The target is a HEPN domain-containing protein from Thermococci, and the sequence shown may be a single domain of it.

Target sequence: MVNLDELKVNAQEYLEDADYLYNKGHYNSALNLYFKALVAICDYIILRDTGKLPRNHTERFRILEEKYPDIYDIVDFHFNNYRKAYLMRATKEWVEVLKNDVHNLYSQL

Starting nanobody (VHH), numbered sequentially along the chain: QVQLVETGGGLVQAGGSLRLSCAASGNIFSILLMGWFRQAPGKQRELVAAITRKGVLTYADSVKGRFTISRDNTKGSVYLQMNSLKPEDTAVYYCAALVDTPRGDIEFYWGRGTQVTVSS

The predicted pose of the binder on its target:
């Protein structure tokens, strides 16, 4: 079972790897890792505050929407646009917005 | 189609302030996010600040605490209040809009840019 320290380490490693790929211009790969970091950050916050991990994405969104509306709005924006862009390559500028949002959230842990 | 027009650039001394404005026209209801990117000579265009329809704010680390983005959804306008300006902020500032196209794609539309020059 993943604990708080492991979630934070996972988020940090995803962010470091995503930043590396972003700086190389590998925007699709960076996008995927920024999403993984975002999920780990959300799960860190939920586990810290409630003592339980979300079992799936549906439960995660429900908890975020109810208890963390500002975080929910960030996740909802990027997830919905990510799904729309699945069949197209991610652009630098769009990934840059995601990058900054994930780093900002991580800095508040 | 979305068109973006920037105003408010200029020359200012270090420590000063400027307010940039961007007016969107055309199919403004397709806009998902508006914001500002900047490009200094010899550098890549970089994010400055962005705001979504729901009001989610994004700032680059280099401008946090000094710049404030805001919007008027009813007019399709976005604003950038730039305080405590530094010579490093010298760049062409581009208004940008992320648009949900009729084909289901998303893409950025760009203004022509406005020059901001901060003298020491």
């Amino acid at each position: 079972m993943v604990n708080l320290d492991e979630l934070k380490v996972n988020a940090q490693e995803y962010l470091e790897d995503a930043d590396y790929l972003y700086n190389k211009g590998h925007y699709n790969s960076a996008l995927n890792l920024y999403f993984k970091a975002l999920v780990a950050i959300c799960d860190y916050i939920i586990l810290r505050d409630t003592g339980k991990l979300p079992r799936n994405h549906t439960e995660r969104f429900r908890i975020l929407e109810e208890k963390y509306p500002d975080i929910y709005d960030i996740v909802d924006f990027h997830f919905n646009n990510y799904r729309k862009a699945y069949l197209m390559r991610a652009t630098k500028e769009w990934v840059e917005v995601l990058k900054n949002d994930v780093h900002n959230l991580y800095s508040q842990l | 189609q979305v068109q973006l027009v920037e105003t408010g650039g200029g020359l200012v001394q270090a420590g000063g302030s400027l307010r940039l404005s961007c007016a969107a026209s055309g199919n403004i209801f397709s806009i998902l996010l508006m914001g500002w990117f900047r490009q200094a000579p010899g550098k890549q265009r970089e994010l400055v600040a962005a705001i979504t329809r729901k009001g989610v704010l994004t700032y680059a680390d280099s401008v946090k605490g000094r710049f404030t983005i805001s919007r008027d959804n009813t007019k399709g306008s976005v604003y950038l209040q730039m305080n405590s300006l530094k010579p490093e902020d010298t760049a062409v500032y581009y208004c940008a809009a992320l648009v949900d196209t009729p084909r289901g794609d998303i893409e950025f539309y760009w203004g022509r840019g406005t020059q901001v020059t901060v003298s020491s």

All structures and binding outcomes described here are computed predictions, and none has been measured experimentally.

## Mutant 1: D105E

With D105E, predicted binding comes out stronger than for the starting nanobody. Position 105 lies in CDR3, where the original aspartate rests against M88 in a loop of the target. Glutamate keeps both that contact and the negative charge, adding only one methylene group. The longer side chain may be easier to accommodate beside a nonpolar methionine, but the contact partner is the same and does not itself explain the gain. D105E is carried forward, and this mutant becomes the parent sequence.

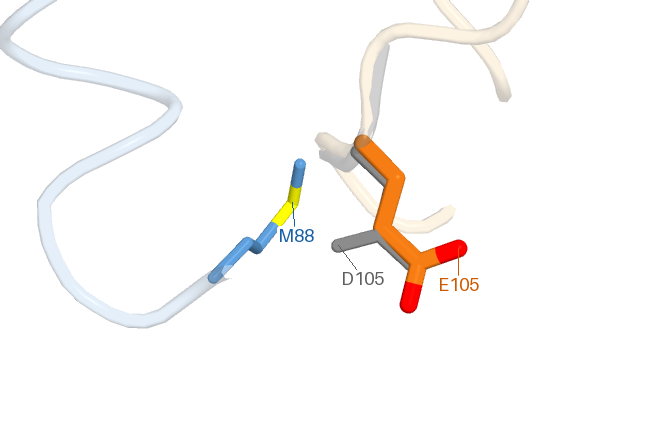
Binder mutation D105E beside target M88, with the old side chain in gray, the new one in orange and target residues in blue. Here and below, any dashes link polar atoms that lie close in one sampled model; some don't hold up in repeat predictions, and the text doesn't count them.

## Mutant 2: G104D

G104D is predicted to destabilize the complex with the target severely. In the parent sequence, this CDR3 glycine only grazes target K84. An aspartate could in principle pair with that lysine, but the mutant cannot be placed reliably on the target, so no new contact can be assigned. Glycine permits backbone angles that other residues adopt poorly, and the loop may depend on that freedom. Another acid close to binder D100 and E105 could also be unfavorable. G104 is retained.

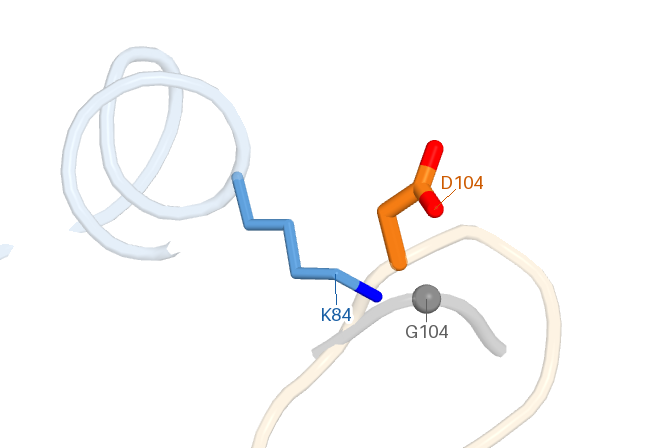
G104D near target K84, with the mutant superimposed on the pose of the parent sequence.

## Mutant 3: V56S

V56S likely disfavors complex formation, and the predicted loss is large. V56, in CDR2, sits against D73 and I74 on a target helix. Serine makes only glancing contact with these residues and with target D70, and binder L33 also loses its contact with target V97. Replacing a branched hydrocarbon with a small hydroxyl-bearing side chain removes nonpolar surface, which suggests that this position needs enough hydrophobic bulk to cover target I74. The mutation is discarded.

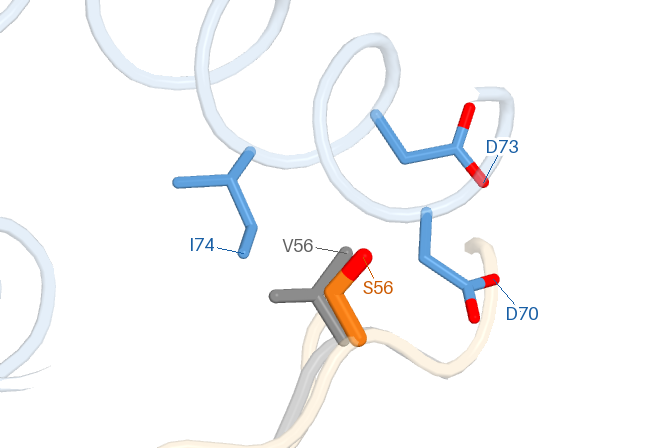
V56S with target residues D70, D73 and I74.

## Mutant 4: L57H

With L57H, modelled binding is much weaker than for the parent sequence. The CDR2 leucine has only marginal contact with target D101, and histidine makes no consistent contact with the target. The larger changes occur nearby: binder T58 loses its packing against target V97 and D101, and binder L33 separates from V97.

Other contacts appear, including hydrogen bonds to target N100 from binder T58 and the backbone of binder Y59, and contact between binder L98 and target F77. These evidently do not compensate. A polar ring at position 57 may disturb the way CDR2 presents the neighboring residues to the target. L57 is retained.

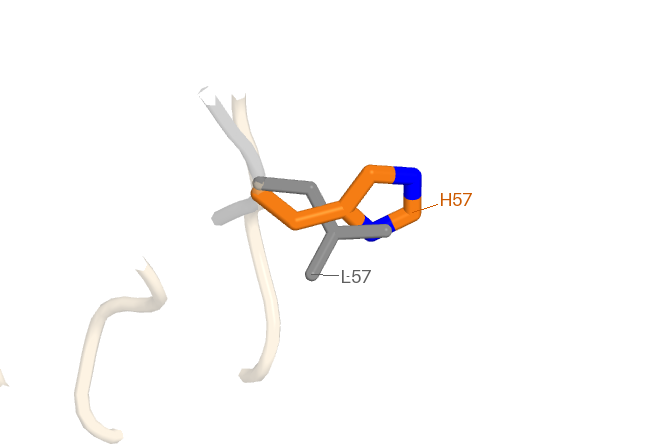
L57H on the binder, with no target residue near enough to be shown.

## Mutant 5: V56M

V56M is predicted to leave the stability of the complex essentially unchanged. Methionine preserves the contacts that valine makes with target D73 and I74 and extends to target F77, while the contact between binder L33 and target V97 is lost. Together with the serine mutant, this suggests that nonpolar bulk matters more at position 56 than exact shape. The extra reach brings no net predicted benefit, so the parent sequence keeps V56.

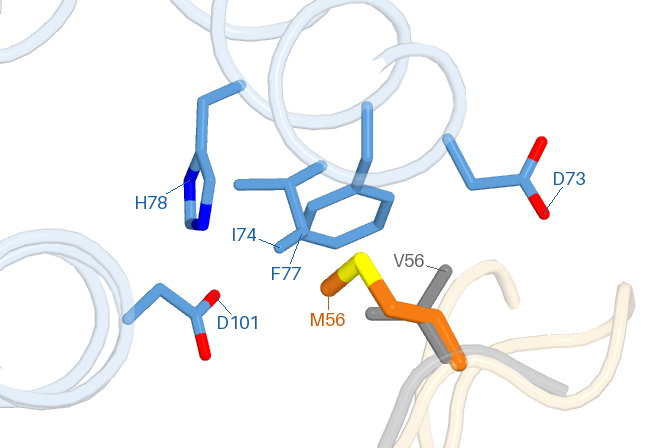
V56M with target residues D73, I74, F77, H78 and D101.

## Mutant 6: L33F

L33F is expected to disfavor complex formation strongly. L33, in CDR1, lies against a hydrophobic patch formed by target F77 and V97. Phenylalanine reaches the same residues, but binder I106 in CDR3 loses contact with target W94. The larger, rigid ring may crowd this part of the interface and keep CDR3 from settling against the tryptophan. A hydrophobic patch therefore does not necessarily reward a larger hydrophobic side chain. The mutation is not kept.

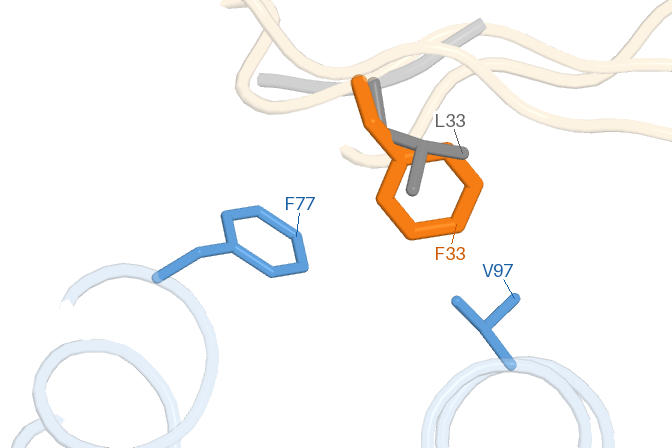
L33F with target residues F77 and V97.

## Mutant 7: Y59H

With Y59H, computed binding is weaker than for the parent sequence. Tyrosine at this CDR2 position only brushes target N100, and histidine does the same, so the contacts do not account for the loss. One possibility is that the larger tyrosine ring supports the local structure of the nanobody, next to T58, better than the more polar imidazole does. Y59 is retained.

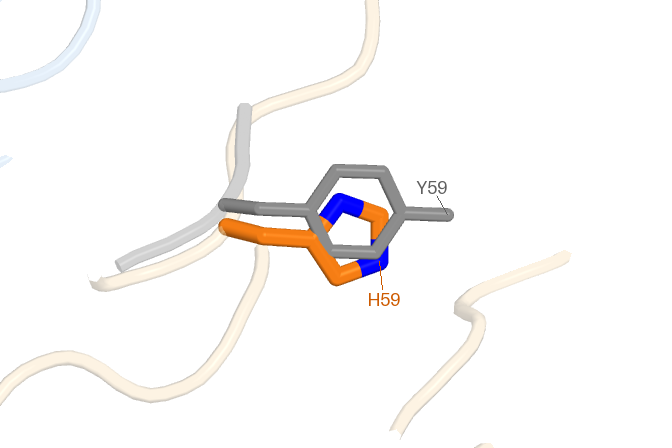
Y59H on the binder, where no target residue lies close enough to be drawn.

## Mutant 8: F108Y

The predicted outcome of F108Y is a marked destabilization of the complex. F108, in CDR3, nestles against E93 and W94 on a target helix. Tyrosine adds just a hydroxyl group at the tip of the ring, yet the mutant has no dependable binding orientation. A plausible inference is that the phenylalanine occupies a closely fitting site, where an added hydroxyl either clashes or is buried without a hydrogen-bonding partner. The parent sequence is unchanged.

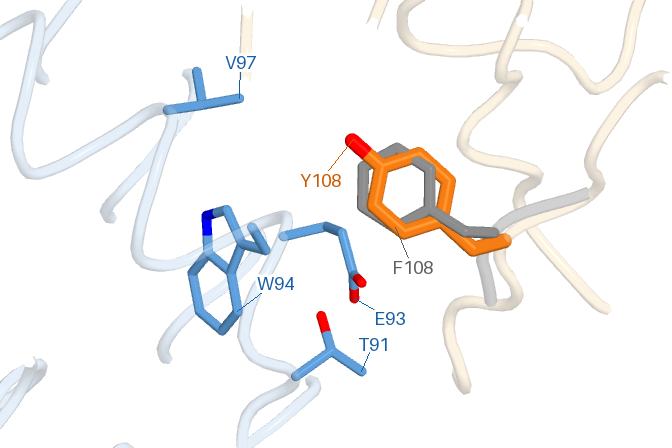
F108Y overlaid on the pose of the parent sequence, with target residues T91, E93, W94 and V97.

## Mutant 9: L33G

L33G likely disfavors complex formation, with a clear drop in predicted binding. Removing the leucine side chain abolishes its contacts with target F77 and V97, and glycine has no persistent contact of its own. Binder L98 now meets target F77, and binder Q44 meets target K92, but these do not make up the difference. Since phenylalanine also fares poorly here, position 33 appears to need a side chain of intermediate size that covers the patch without crowding it. L33 is retained.

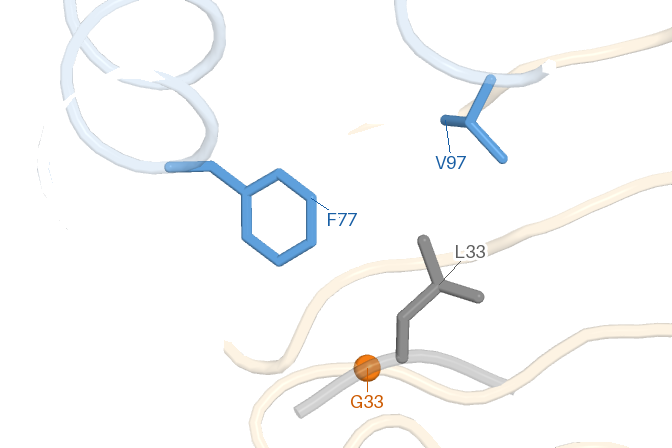
L33G with target residues F77 and V97.

## Mutant 10: F108L

With F108L, predicted binding falls far below that of the parent sequence. Leucine keeps the hydrophobic character of the phenylalanine that lies against target E93 and W94, but it is smaller and lacks a flat aromatic face. The mutant cannot be positioned with any certainty, so its contacts are unknown. Taken with F108Y, the result suggests that neither hydrophobicity nor aromaticity alone is sufficient, and that the particular shape of phenylalanine matters. The mutation is discarded.

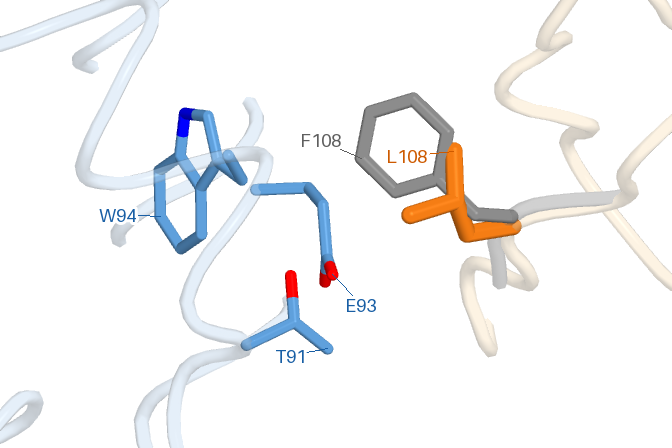
F108L superimposed on the pose of the parent sequence, with target residues T91, E93 and W94.

## Mutant 11: E105G

E105G is predicted to stabilize the complex with the target. The glutamate introduced in mutant 1 rests against target M88, whereas glycine only skims M88 and K84. Binder L33 also loses its contact with target V97. Predicted binding thus improves as these contacts diminish, which indicates that neither is essential.

The contacts leave the gain unexplained. Both glutamate and glycine do better than the original aspartate, so a short side chain holding its charge near the backbone may suit this loop position poorly. Glycine removes the charge altogether and may let CDR3 adjust more freely to the target. E105G is carried forward into the new parent sequence.

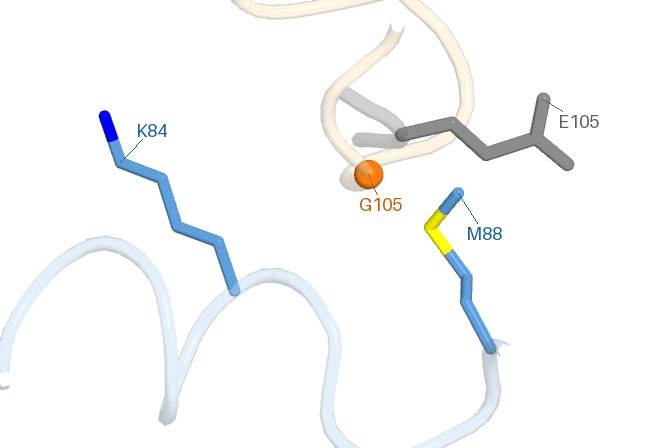
E105G with target residues K84 and M88.

## Mutant 12: F108L

F108L, now combined with G105, is expected to disfavor complex formation heavily. In the new parent sequence, F108 still lies against target E93 and W94, and the leucine mutant again yields no trustworthy arrangement of the complex. Any flexibility supplied by G105 does not offset the loss of the ring. The same result in both backgrounds strengthens the inference that F108 anchors CDR3, and it is retained.

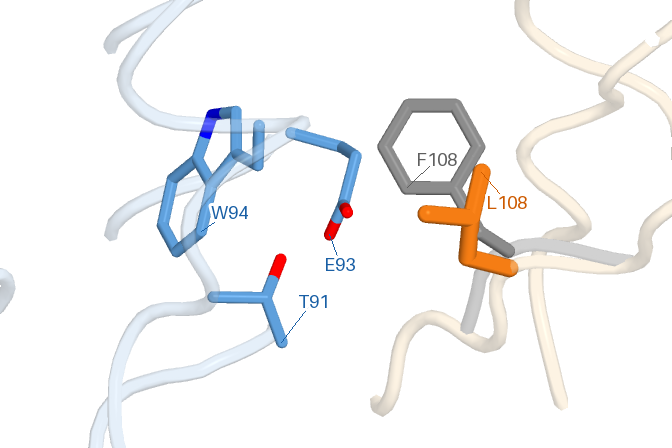
F108L in the G105 background, laid over the pose of the parent sequence, with target residues T91, E93 and W94.

## Mutant 13: L57I

With L57I, modelled binding is about equal to that of the parent sequence. Isoleucine, like leucine, makes only slight contact with target D101. The two side chains have the same size and similar hydrophobicity, differing in where they branch. In contrast to histidine, this substitution appears to preserve whatever support position 57 gives CDR2. It offers no predicted advantage and is not adopted.

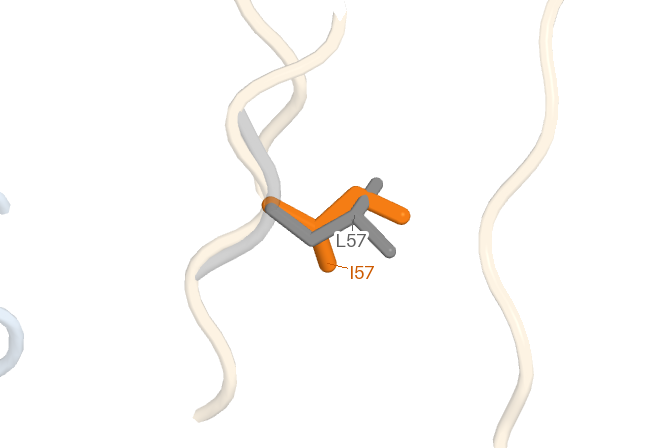
L57I on the binder, with no target residue within drawing range.

## Mutant 14: T58R

T58R is predicted to destabilize the complex substantially. T58, in CDR2, fits against target V97 and D101 and forms a hydrogen bond with D101. Arginine stays in contact with D101 and makes a salt bridge to it, and the backbone of binder Y59 gains a hydrogen bond to target N100. However, position 58 no longer contacts target V97, binder L47 also loses V97, and binder V56 loses target D73.

Threonine offers a methyl group and a hydroxyl in one compact side chain, which suits adjacent nonpolar and acidic target residues. The long arginine complements the charge but probably disrupts the close fit around it, at a cost the salt bridge does not repay. T58 is retained.

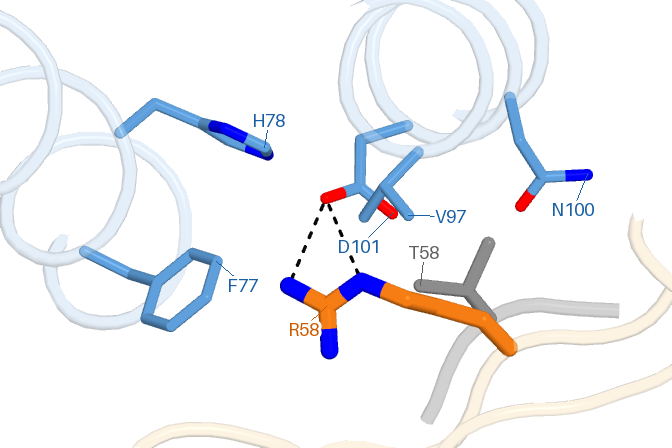
T58R with target residues F77, H78, V97, N100 and D101.

## Mutant 15: L32A

L32A likely disfavors complex formation, with a large computed loss. L32, in CDR1, lightly contacts target F77, N81 and K84, while alanine maintains no regular contact with the target. The nanobody also shifts its position on the target, and the hydrogen bond between binder K64 and target N104 disappears. The leucine may help set the orientation of the binder, either by filling space at the interface or by bracing the neighboring loops. The mutation is discarded.

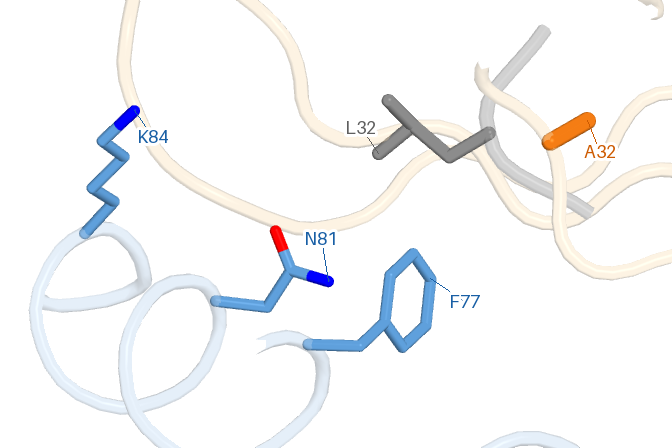
L32A with target residues F77, N81 and K84.

## Mutant 16: L57M

With L57M, predicted binding is comparable to that of the parent sequence. Methionine remains at the fringe of target D101, as leucine is, and binder T58 gains a contact with target N100 without a net benefit. Leucine, isoleucine and methionine thus behave alike, whereas histidine does much worse, consistent with a preference for a nonpolar, nonaromatic side chain. The parent sequence keeps L57.

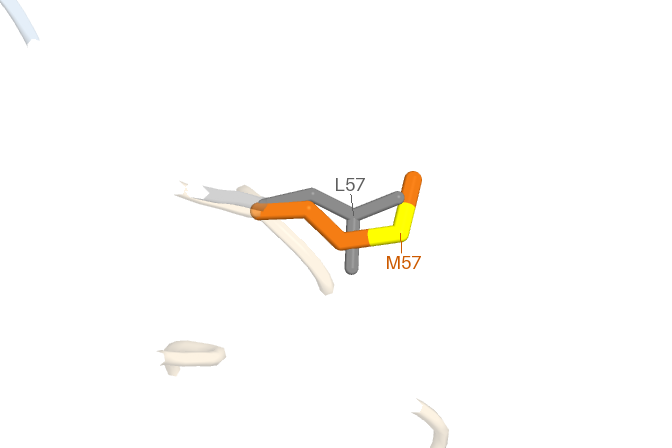
L57M on the binder, with no target residue close enough to appear.

## Final design and target preferences

The best design overall is mutant 11, which differs from the starting nanobody only by D105G, reached through D105E and then E105G. Its predicted binding is far stronger than at the start, although the modelled interface is only moderately certain.

Final sequence: QVQLVETGGGLVQAGGSLRLSCAASGNIFSILLMGWFRQAPGKQRELVAAITRKGVLTYADSVKGRFTISRDNTKGSVYLQMNSLKPEDTAVYYCAALVDTPRGGIEFYWGRGTQVTVSS

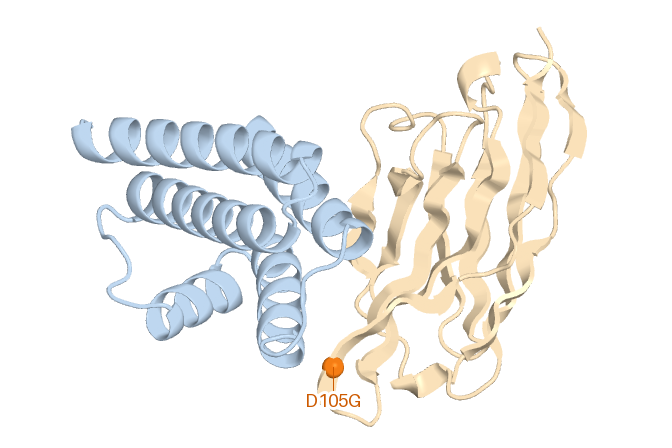
The whole final complex, with the target in pale blue, the binder in pale orange and the position that differs from the start shown as orange spheres.

The predictions favor closely fitted nonpolar side chains against the helical surface of this target. Target E93 and W94 are best met by phenylalanine at binder position 108, alongside binder I106, which contacts target N81, K84, A85 and W94. Target F77 suits a medium-sized leucine at position 33, with L32 nearby. The region around target D73 and I74 accepts valine or methionine at position 56, and target V97 and D101 suit the compact threonine at position 58. Among residues with little direct contact, the predictions favor a nonpolar, nonaromatic side chain at 57, tyrosine at 59, and glycine at 104 and 105.

The final model also contains salt bridges from binder R45, K54 and D100 to target E93, D76 and K84, respectively, and a hydrogen bond from binder K64 to target N104. Binder T52 lies against target F77, while framework residues F37, Q44, L47 and W110 cover the target helix from K92 to N100. None of these binder positions is mutated here, so their individual contributions are untested.

The predictions argue against tyrosine or leucine at 108, phenylalanine or glycine at 33, alanine at 32, serine at 56, and histidine at 57 or 59. They also disfavor adding a charge simply because the target has an opposite one nearby, as G104D and T58R illustrate. Preserving the fit of the surrounding residues appears to matter more than gaining an individual contact.